# Fitting a nanobody to a Pseudonocardia ACT domain

The nanobody covered a patch of strands and loops, bordered by a helix, on an ACT domain-containing protein from Pseudonocardia. This surface offered several valines, a proline, a tyrosine, exposed backbone and a few charged side chains.

Target sequence: MTVTLTRPAVAPRPVARDLVAQRRVTAYVGGGLDGALRVVAMLRGRMYRVHDLSVDVRDGVVESPVSATVSLTAAEADLLVERLRRMPVVVSADHG

Starting binder: EVQLVESGGGVVQPGRSLRLSCAASGFTFSDYTMHWVRQAPGKGLEWIGWINTRGKKNYNPSLKSLVTISRDDSTNTLYLQMNSLRAEDTAIYYCARGHRGRFIGEKHYWGKGTLVTVSS

A model of the two together, with the target as the first chain:
Amino acid sequence: MTVTLTRPAVAPRPVARDLVAQRRVTAYVGGGLDGALRVVAMLRGRMYRVHDLSVDVRDGVVESPVSATVSLTAAEADLLVERLRRMPVVVSADHG
Amino acid sequence: EVQLVESGGGVVQPGRSLRLSCAASGFTFSDYTMHWVRQAPGKGLEWIGWINTRGKKNYNPSLKSLVTISRDDSTNTLYLQMNSLRAEDTAIYYCARGHRGRFIGEKHYWGKGTLVTVSS
Repeated sequence: MTVTLTRPAVAPRPVARDLVAQRRVTAYVGGGLDGALRVVAMLRGRMYRVHDLSVDVRDGVVESPVSATVSLTAAEADLLVERLRRMPVVVSADHG
Repeated sequence: EVQLVESGGGVVQPGRSLRLSCAASGFTFSDYTMHWVRQAPGKGLEWIGWINTRGKKNYNPSLKSLVTISRDDSTNTLYLQMNSLRAEDTAIYYCARGHRGRFIGEKHYWGKGTLVTVSS
């Protein structure tokens, strides 16, 4: 769940595990742009509903973060993280 | 001061094998994921693979059958075994320090590289 820069009058409530909600995952990839493209292709090919995607590839940085905010239940987010961890280019992946 | 020093490069004939070493100092080697990367003349960087602190390793799929990464935490040394070398494997080979545990840091600690030339 995204937290605003200022606290709203009504604080966002925690997201129940069974609800489809926007949930963030981050993978750190080897291979720079090529590694990032492989993650993005997997997200597209499996038809994940991605609301936000960020990729930070820099010269001289061997592990590049790829973060996605995706409509998922908690169980589906767990599955996505495991799917990312099984990809050869993915060094590590986790929620958040 | 963090240092990574590659060695074992040189001129080798096609079809032969070569083992590169990367000596690490200035940090707790056993806490870090480590990477091998190469750069062929006139080409960009090509990621070879990584090995984590528990010995899990993964490779660039195009190189998987040709390379093996290992580490020896007792000597702070990372290794790259390359087999059936071809002319296109001519490159400068670098080791690089990856992440530590749950701490994802920006990577700018690279070795200076060791040149491997595969030539008749």

All structures, and all judgments of whether a substitution strengthened, weakened or preserved binding, were computed rather than measured. Each candidate was built from and compared with the reference, the best design so far. Numbering is sequential along each chain, and residues belong to the binder unless labelled as the target's.

## 1. Asn58Leu/Ile104Val

Asn58 in CDR2 lay against target Pro88, and Ile104 in CDR3 against target Tyr28. The predicted verdict was that binding worsened, so the starting design remained the reference. No reliable pose emerged to show which substitution was responsible.

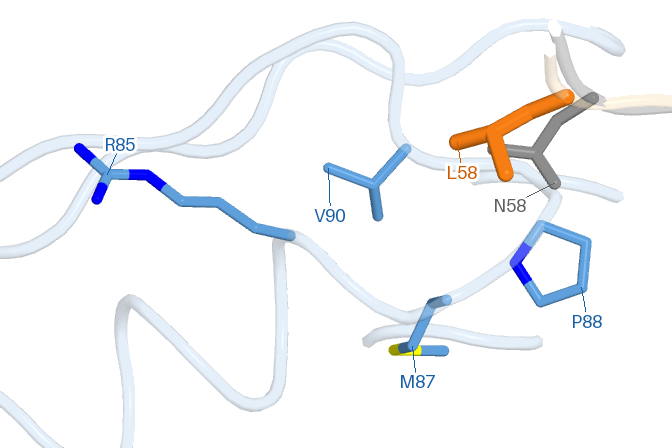
Asn58Leu near target Arg85, Met87, Pro88 and Val90, with the old side chain gray, the new one orange and target residues blue. Only one of the repeated predictions is pictured each time, with dashes for its possible hydrogen bonds; only those that persist from model to model count as bonds in the text.

## 2. His99Arg

His99 in CDR3 rested on target Glu63 and made hydrogen bonds to it, including one through backbone. The substitution left predicted affinity about the same and was not kept. Arginine preserved the backbone bond and reached target Tyr28 and Ser92, perhaps offsetting the other bond it lost.

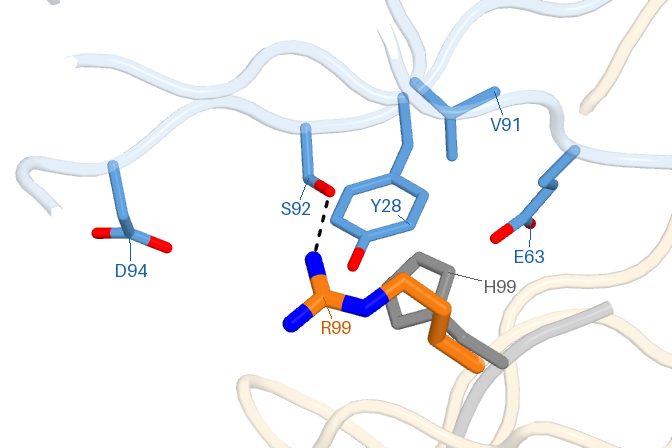
His99Arg with target Tyr28, Glu63 and Ser92.

## 3. Tyr59His/Gly98Glu

Tyr59 in CDR2 grazed target Pro88, while Gly98 in CDR3 grazed target Val62 and Glu63. Predicted binding was far worse than that of the reference. There was no dependable pose, but a glutamate at 98 might have crowded the site or repelled target Glu63.

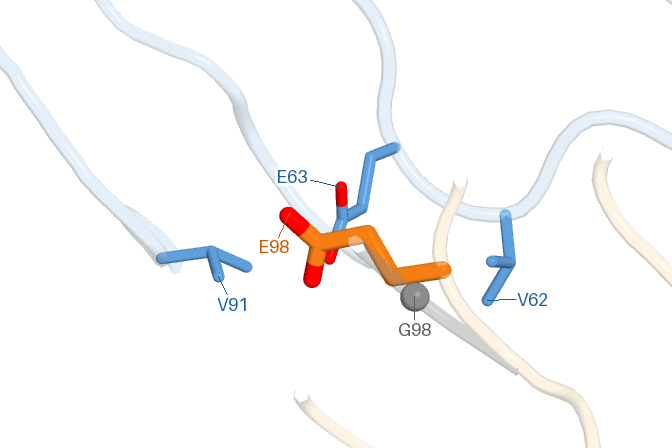
Gly98Glu, overlaid on the earlier pose, with target Val62, Glu63 and Val91.

## 4. Arg54Asp/His99Arg

Arg54 in CDR2 had no lasting target contact, whereas His99 bonded to target Glu63. The binder bearing both substitutions was predicted to perform like the reference, which stayed. Arg99 again spanned target Tyr28 and Glu63, and Asp54 remained unengaged, which may explain why the charge reversal mattered little.

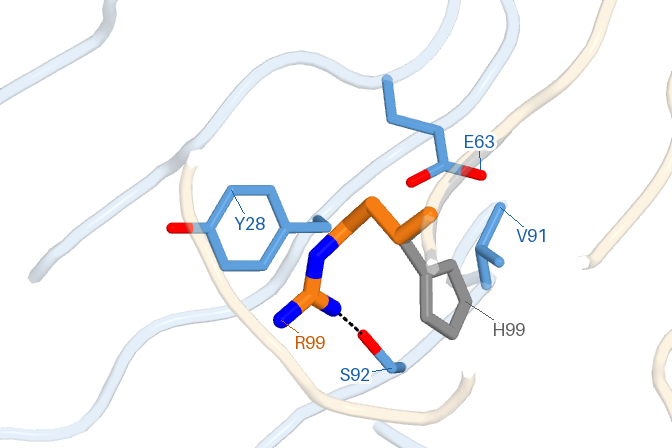
His99Arg among target Tyr28, Glu63, Val91 and Ser92.

## 5. Ala96Arg

Ala96, at the base of CDR3, sat against target Val62. The computed verdict was steady binding, and the substitution was set aside. Arg96 kept that contact and bonded to the backbone of target Gly60. The pose shifted, giving Lys56 bonds to target backbone while Trp110 lost its own, so gains and losses plausibly cancelled.

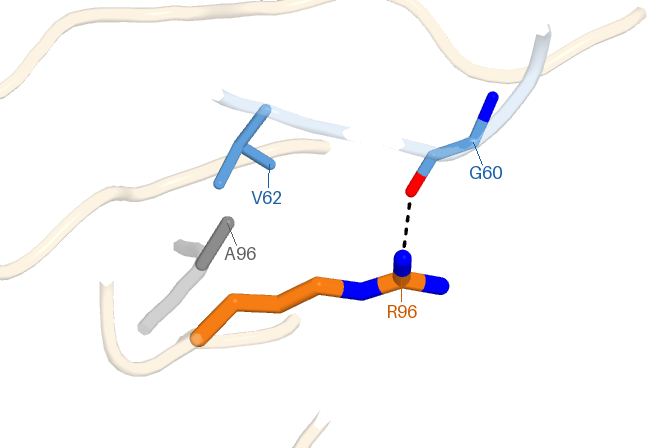
Ala96Arg with target Gly60 and Val62.

## 6. His35Thr

His35 in CDR1 nestled against target Val62 and Glu63 and hydrogen-bonded to the latter. The substitution sharply lowered predicted affinity. No trustworthy pose was found; threonine was probably too short to supply both the packing and the bond of the histidine ring.

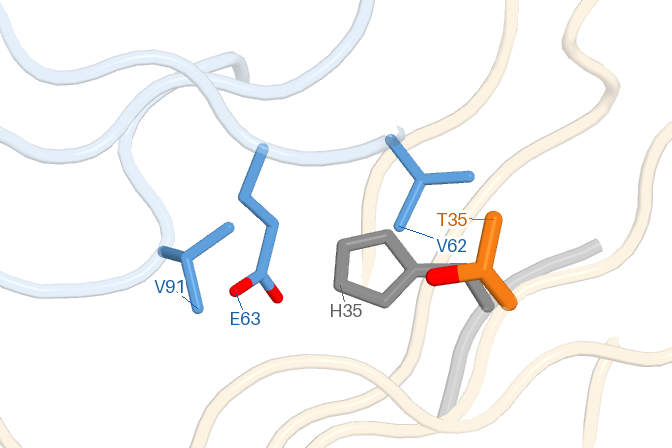
His35Thr with target Val62, Glu63 and Val91.

## 7. Thr33Ser

Thr33 in CDR1 only brushed target Glu63 and Val91. Predicted binding after Thr33Ser was far better, and this candidate became the reference.

Ser33 hydrogen-bonded to target Glu63. The pose shifted, bringing Asn52 and Lys56 into bonds with the backbone of target Val91 and Met87, respectively, at the cost of some packing by Trp47 and Asn58. Removing threonine's methyl group likely freed the hydroxyl to approach the carboxylate and let CDR2 settle differently.

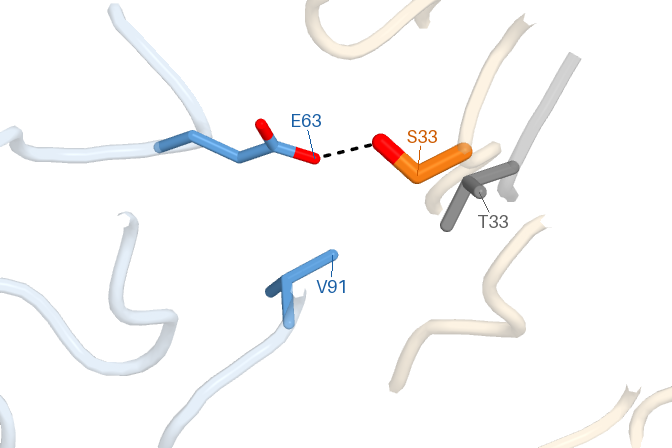
Thr33Ser with target Glu63 and Val91.

## 8. His99Arg/Gly101Pro

His99 now touched target Tyr28 and retained its backbone bond to target Glu63, while Gly101 in CDR3 skimmed that tyrosine. The binder bearing this pair outperformed the reference in the prediction and replaced it.

Arg99 added a hydrogen bond to target Tyr28 and packing against target Glu63. Pro101 scarcely reached target Asp94, but neighbouring Arg102 formed a salt bridge with that residue while also nearing the positively charged target Arg85. Proline may have stiffened the loop in a useful shape, although neither substitution was tested alone in this background.

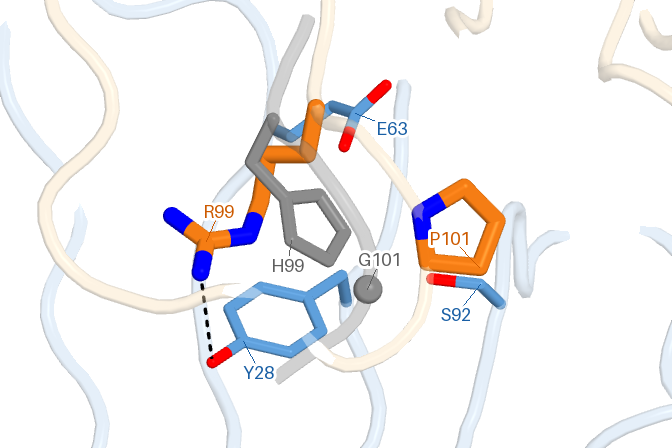
His99Arg/Gly101Pro with target Tyr28, Glu63 and Ser92.

## 9. Asn58Gly/Arg99Thr

In this reference, Asn58 touched target Pro88 and bonded to its backbone, and Arg99 bridged target Tyr28 and Glu63. The predicted verdict was a large loss of binding. Thr99 bonded to target Glu63 but missed the tyrosine, Gly58 hardly met the proline, and Asn52 and Lys56 lost bonds to target backbone. Shortening both side chains probably loosened two loops at once.

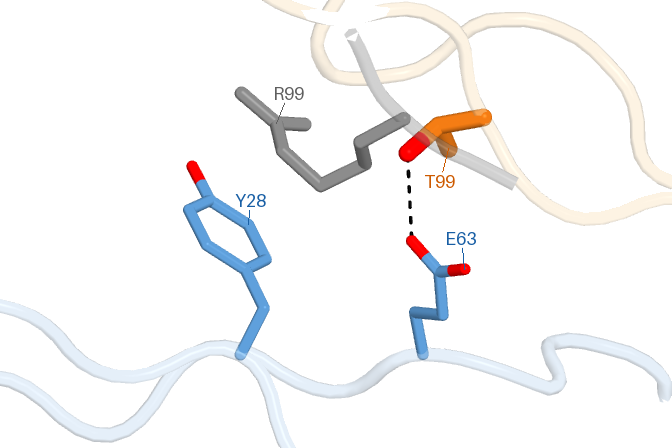
Arg99Thr with target Tyr28 and Glu63.

## 10. Pro101Gly/Gly105Ser

Pro101 lightly touched target Asp94, and Gly105, also in CDR3, had no consistent partner. Together, the substitutions greatly lowered predicted affinity. Neither new residue held a target contact, yet Asn52 and Lys56 lost bonds to target backbone. A more flexible CDR3 may have unsettled the wider interface, though a role for Ser105 could not be excluded.

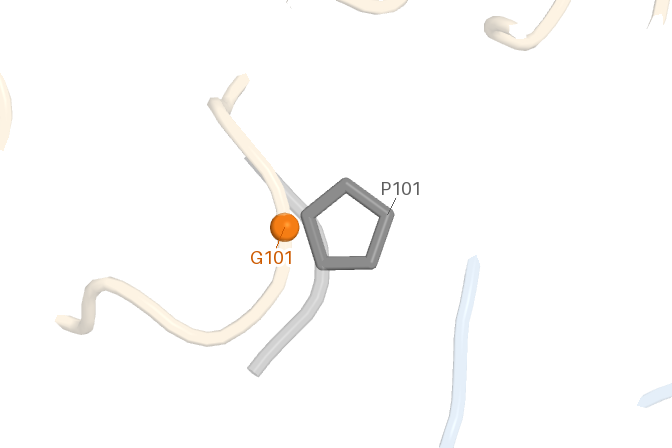
Pro101Gly, with no target residue close enough to draw.

## 11. Arg99Lys

Arg99 lay across target Tyr28 and Glu63, bonding to both. Modelled binding after Arg99Lys was worse than that of the reference. Lysine preserved the charge, packing and backbone bond but lost the hydrogen bond to the tyrosine. This suggested that arginine's broad guanidinium group contributed more than positive charge.

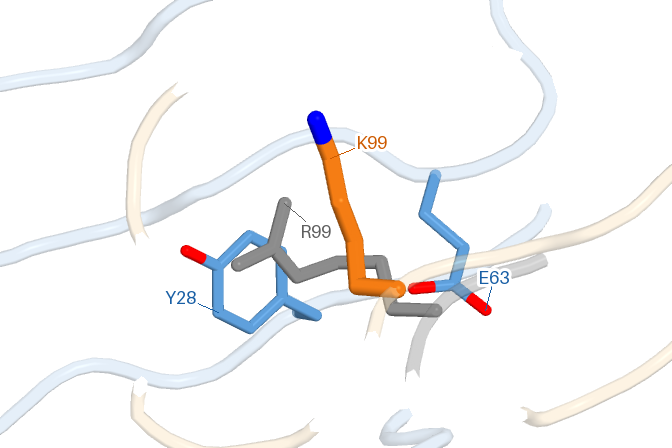
Arg99Lys with target Tyr28 and Glu63.

## 12. Arg54Glu/Arg102Gly

Arg54 remained unengaged, while Arg102 in CDR3 formed a salt bridge with target Asp94 but sat near target Arg85. The binder bearing both substitutions was predicted to outperform the reference and took its place.

Glu54 found no partner, and Gly102 merely grazed target Asp94. However, Arg99 gained a hydrogen bond to target Ser92, and Pro101 settled against the same serine. Relief of repulsion and a closer loop fit may have outweighed the lost salt bridge, but the credit belonged to the pair.

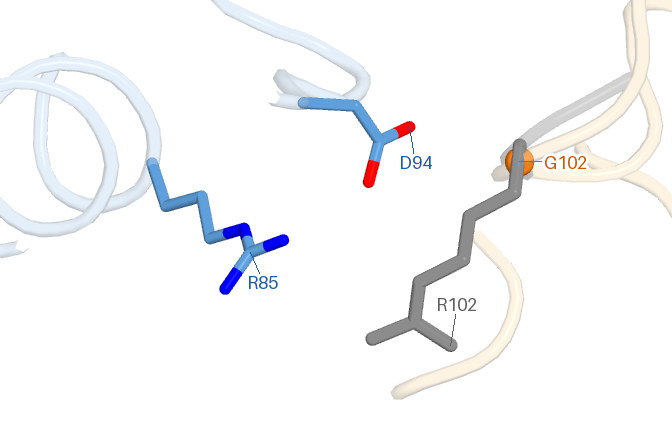
Arg102Gly with target Arg85 and Asp94.

## 13. Pro101Ile

Pro101 rested on target Ser92. The computed verdict on Pro101Ile was weaker binding. Isoleucine made no lasting contact, suggesting that hydrophobic bulk could not replace the compact ring and its restraint on the backbone.

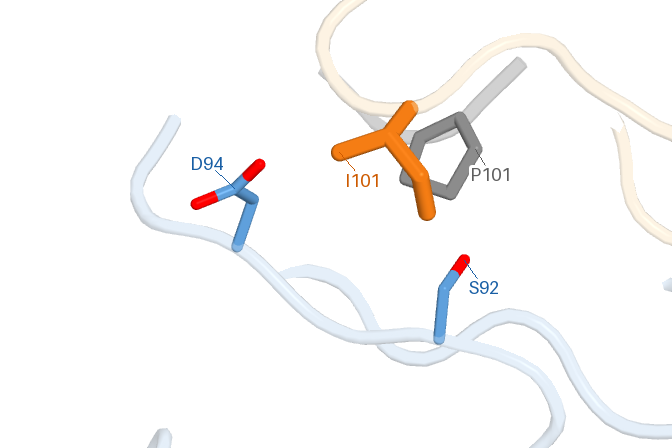
Pro101Ile with target Ser92 and Asp94.

## 14. His35Pro/Pro101Ile

His35 engaged target Val62 and Glu63, and Pro101 met target Ser92. The pair severely reduced predicted affinity, and no reliable pose was obtained. Because Pro101Ile alone had cost less, His35Pro probably added damage: proline cannot donate a hydrogen bond and may distort the backbone.

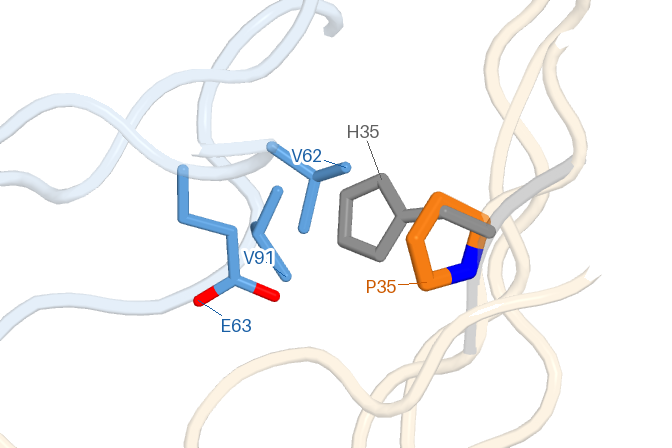
His35Pro, overlaid on the earlier pose, with target Val62, Glu63 and Val91.

## 15. Gly102Glu

Gly102 lay just within reach of target Asp94. Predicted binding after Gly102Glu was worse than that of the reference. Glu102 had no stable contact, and Arg99 lost its bond to target Ser92. With target Arg85 and Asp94 both nearby, either charge at 102 may have met repulsion that glycine avoided.

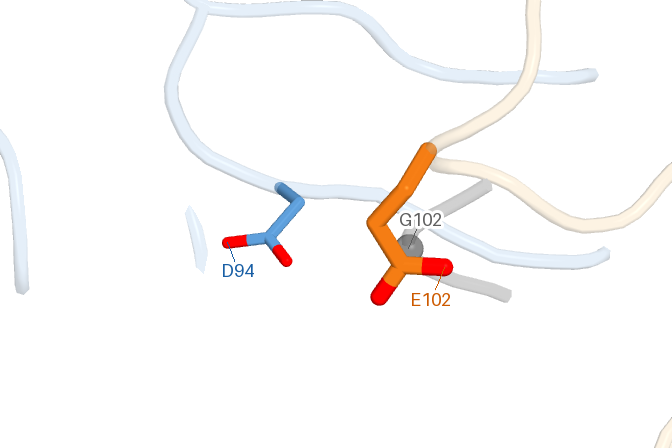
Gly102Glu with target Asp94.

## 16. Ala96Trp

Ala96 now only brushed target Val62. The binder bearing Ala96Trp was predicted to underperform the reference. Trp96 pressed against target Gly60 and Val62, but Trp110 lost its bond to that glycine's backbone and Arg99 its bond to target Ser92. Unlike arginine earlier, the bulky ring supplied no replacement bond, which may explain the loss.

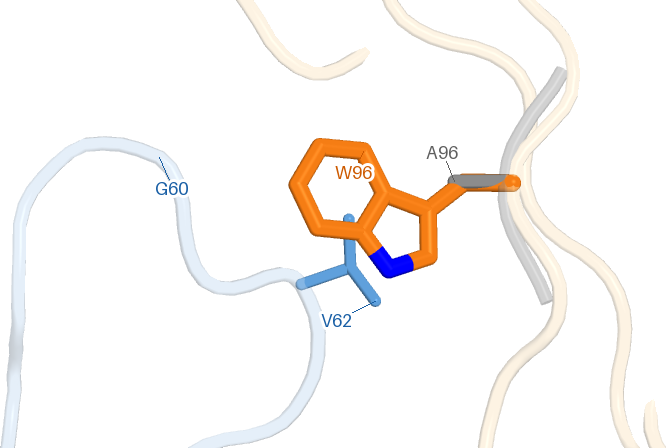
Ala96Trp with target Gly60 and Val62.

## 17. Ile104Ser/Gly105Glu

Ile104 made marginal contact with target Tyr28, and Gly105 had no regular partner. The predicted verdict was steady binding, so the reference stood. Neither new residue engaged the target, and Arg99 exchanged its bond to target Ser92 for one to target Tyr28, apparently an even trade.

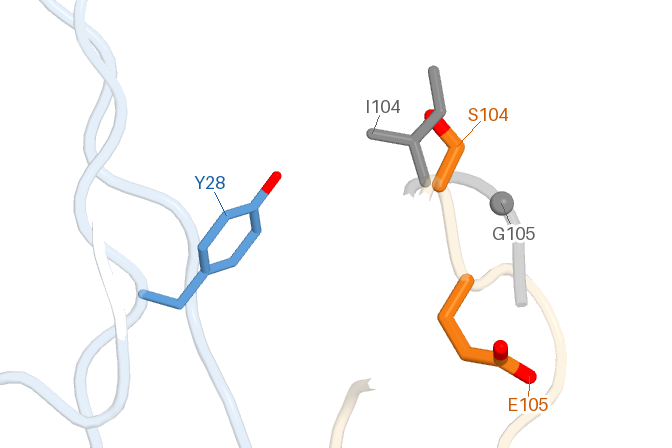
Ile104Ser/Gly105Glu with target Tyr28.

## 18. Lys57Thr/Arg99Gly

Lys57 in CDR2 had no persistent contact, whereas Arg99 engaged target Tyr28, Glu63 and Ser92. These substitutions lowered predicted affinity. Thr57 stayed unengaged, and Gly99 kept only the backbone bond to target Glu63. Losing arginine's side chain was the likelier cause, perhaps cushioned by new packing from Asn52 and His108.

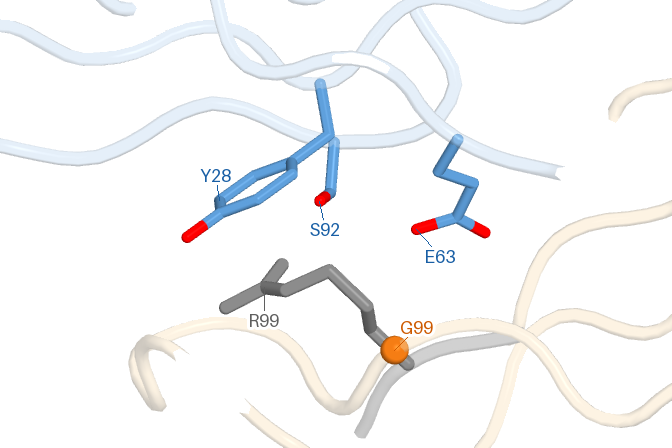
Arg99Gly with target Tyr28, Glu63 and Ser92.

## 19. Ile104Pro/Glu106Arg

Ile104 grazed target Tyr28, and Glu106 in CDR3 held no target contact. Predicted binding was on par with that of the reference, which was retained. Neither new residue engaged the target, suggesting that this stretch of the loop tolerated varied chemistry.

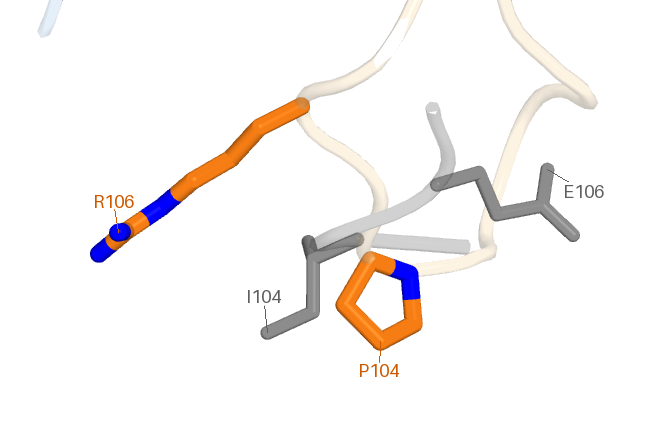
Ile104Pro/Glu106Arg, with the old binder overlaid on the new pose and no target residue close enough to draw.

## The resulting design and the target's preferences

Candidate 12 was the best overall. It carried Thr33Ser/Arg54Glu/His99Arg/Gly101Pro/Arg102Gly and was predicted to bind far better than the starting design, with a confidently modelled interface.

Final binder: EVQLVESGGGVVQPGRSLRLSCAASGFTFSDYSMHWVRQAPGKGLEWIGWINTEGKKNYNPSLKSLVTISRDDSTNTLYLQMNSLRAEDTAIYYCARGRRPGFIGEKHYWGKGTLVTVSS

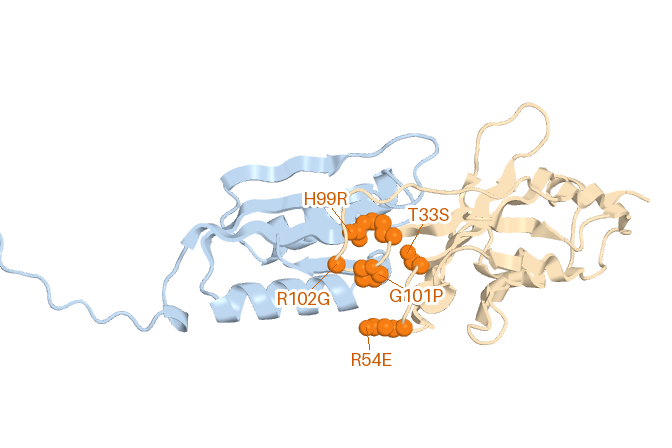
The final complex, with the target pale blue, the binder pale orange and side chains that differ from the start as orange spheres.

The predictions favored surrounding target Glu63 with a small hydroxyl side chain at 33, histidine at 35 and arginine at 99, the last also reaching target Tyr28 and Ser92. Further along CDR3, they favored rigid proline at 101 beside small, uncharged glycine at 102.

Trp47, Trp50 and Trp110 covered the target's valines and glycines, while Asn52 and Lys56 bonded to its exposed backbone, although none of these was varied. Asn58 lay against target Pro88, and both pairs that replaced it fared worse.

Positions 54 and 104 to 106 appeared more permissive, though they were tested only in pairs. The predictions argued against replacing His35 or Pro101, shortening Arg99, and placing tryptophan at 96 or glutamate at 102 and, less certainly, at 98.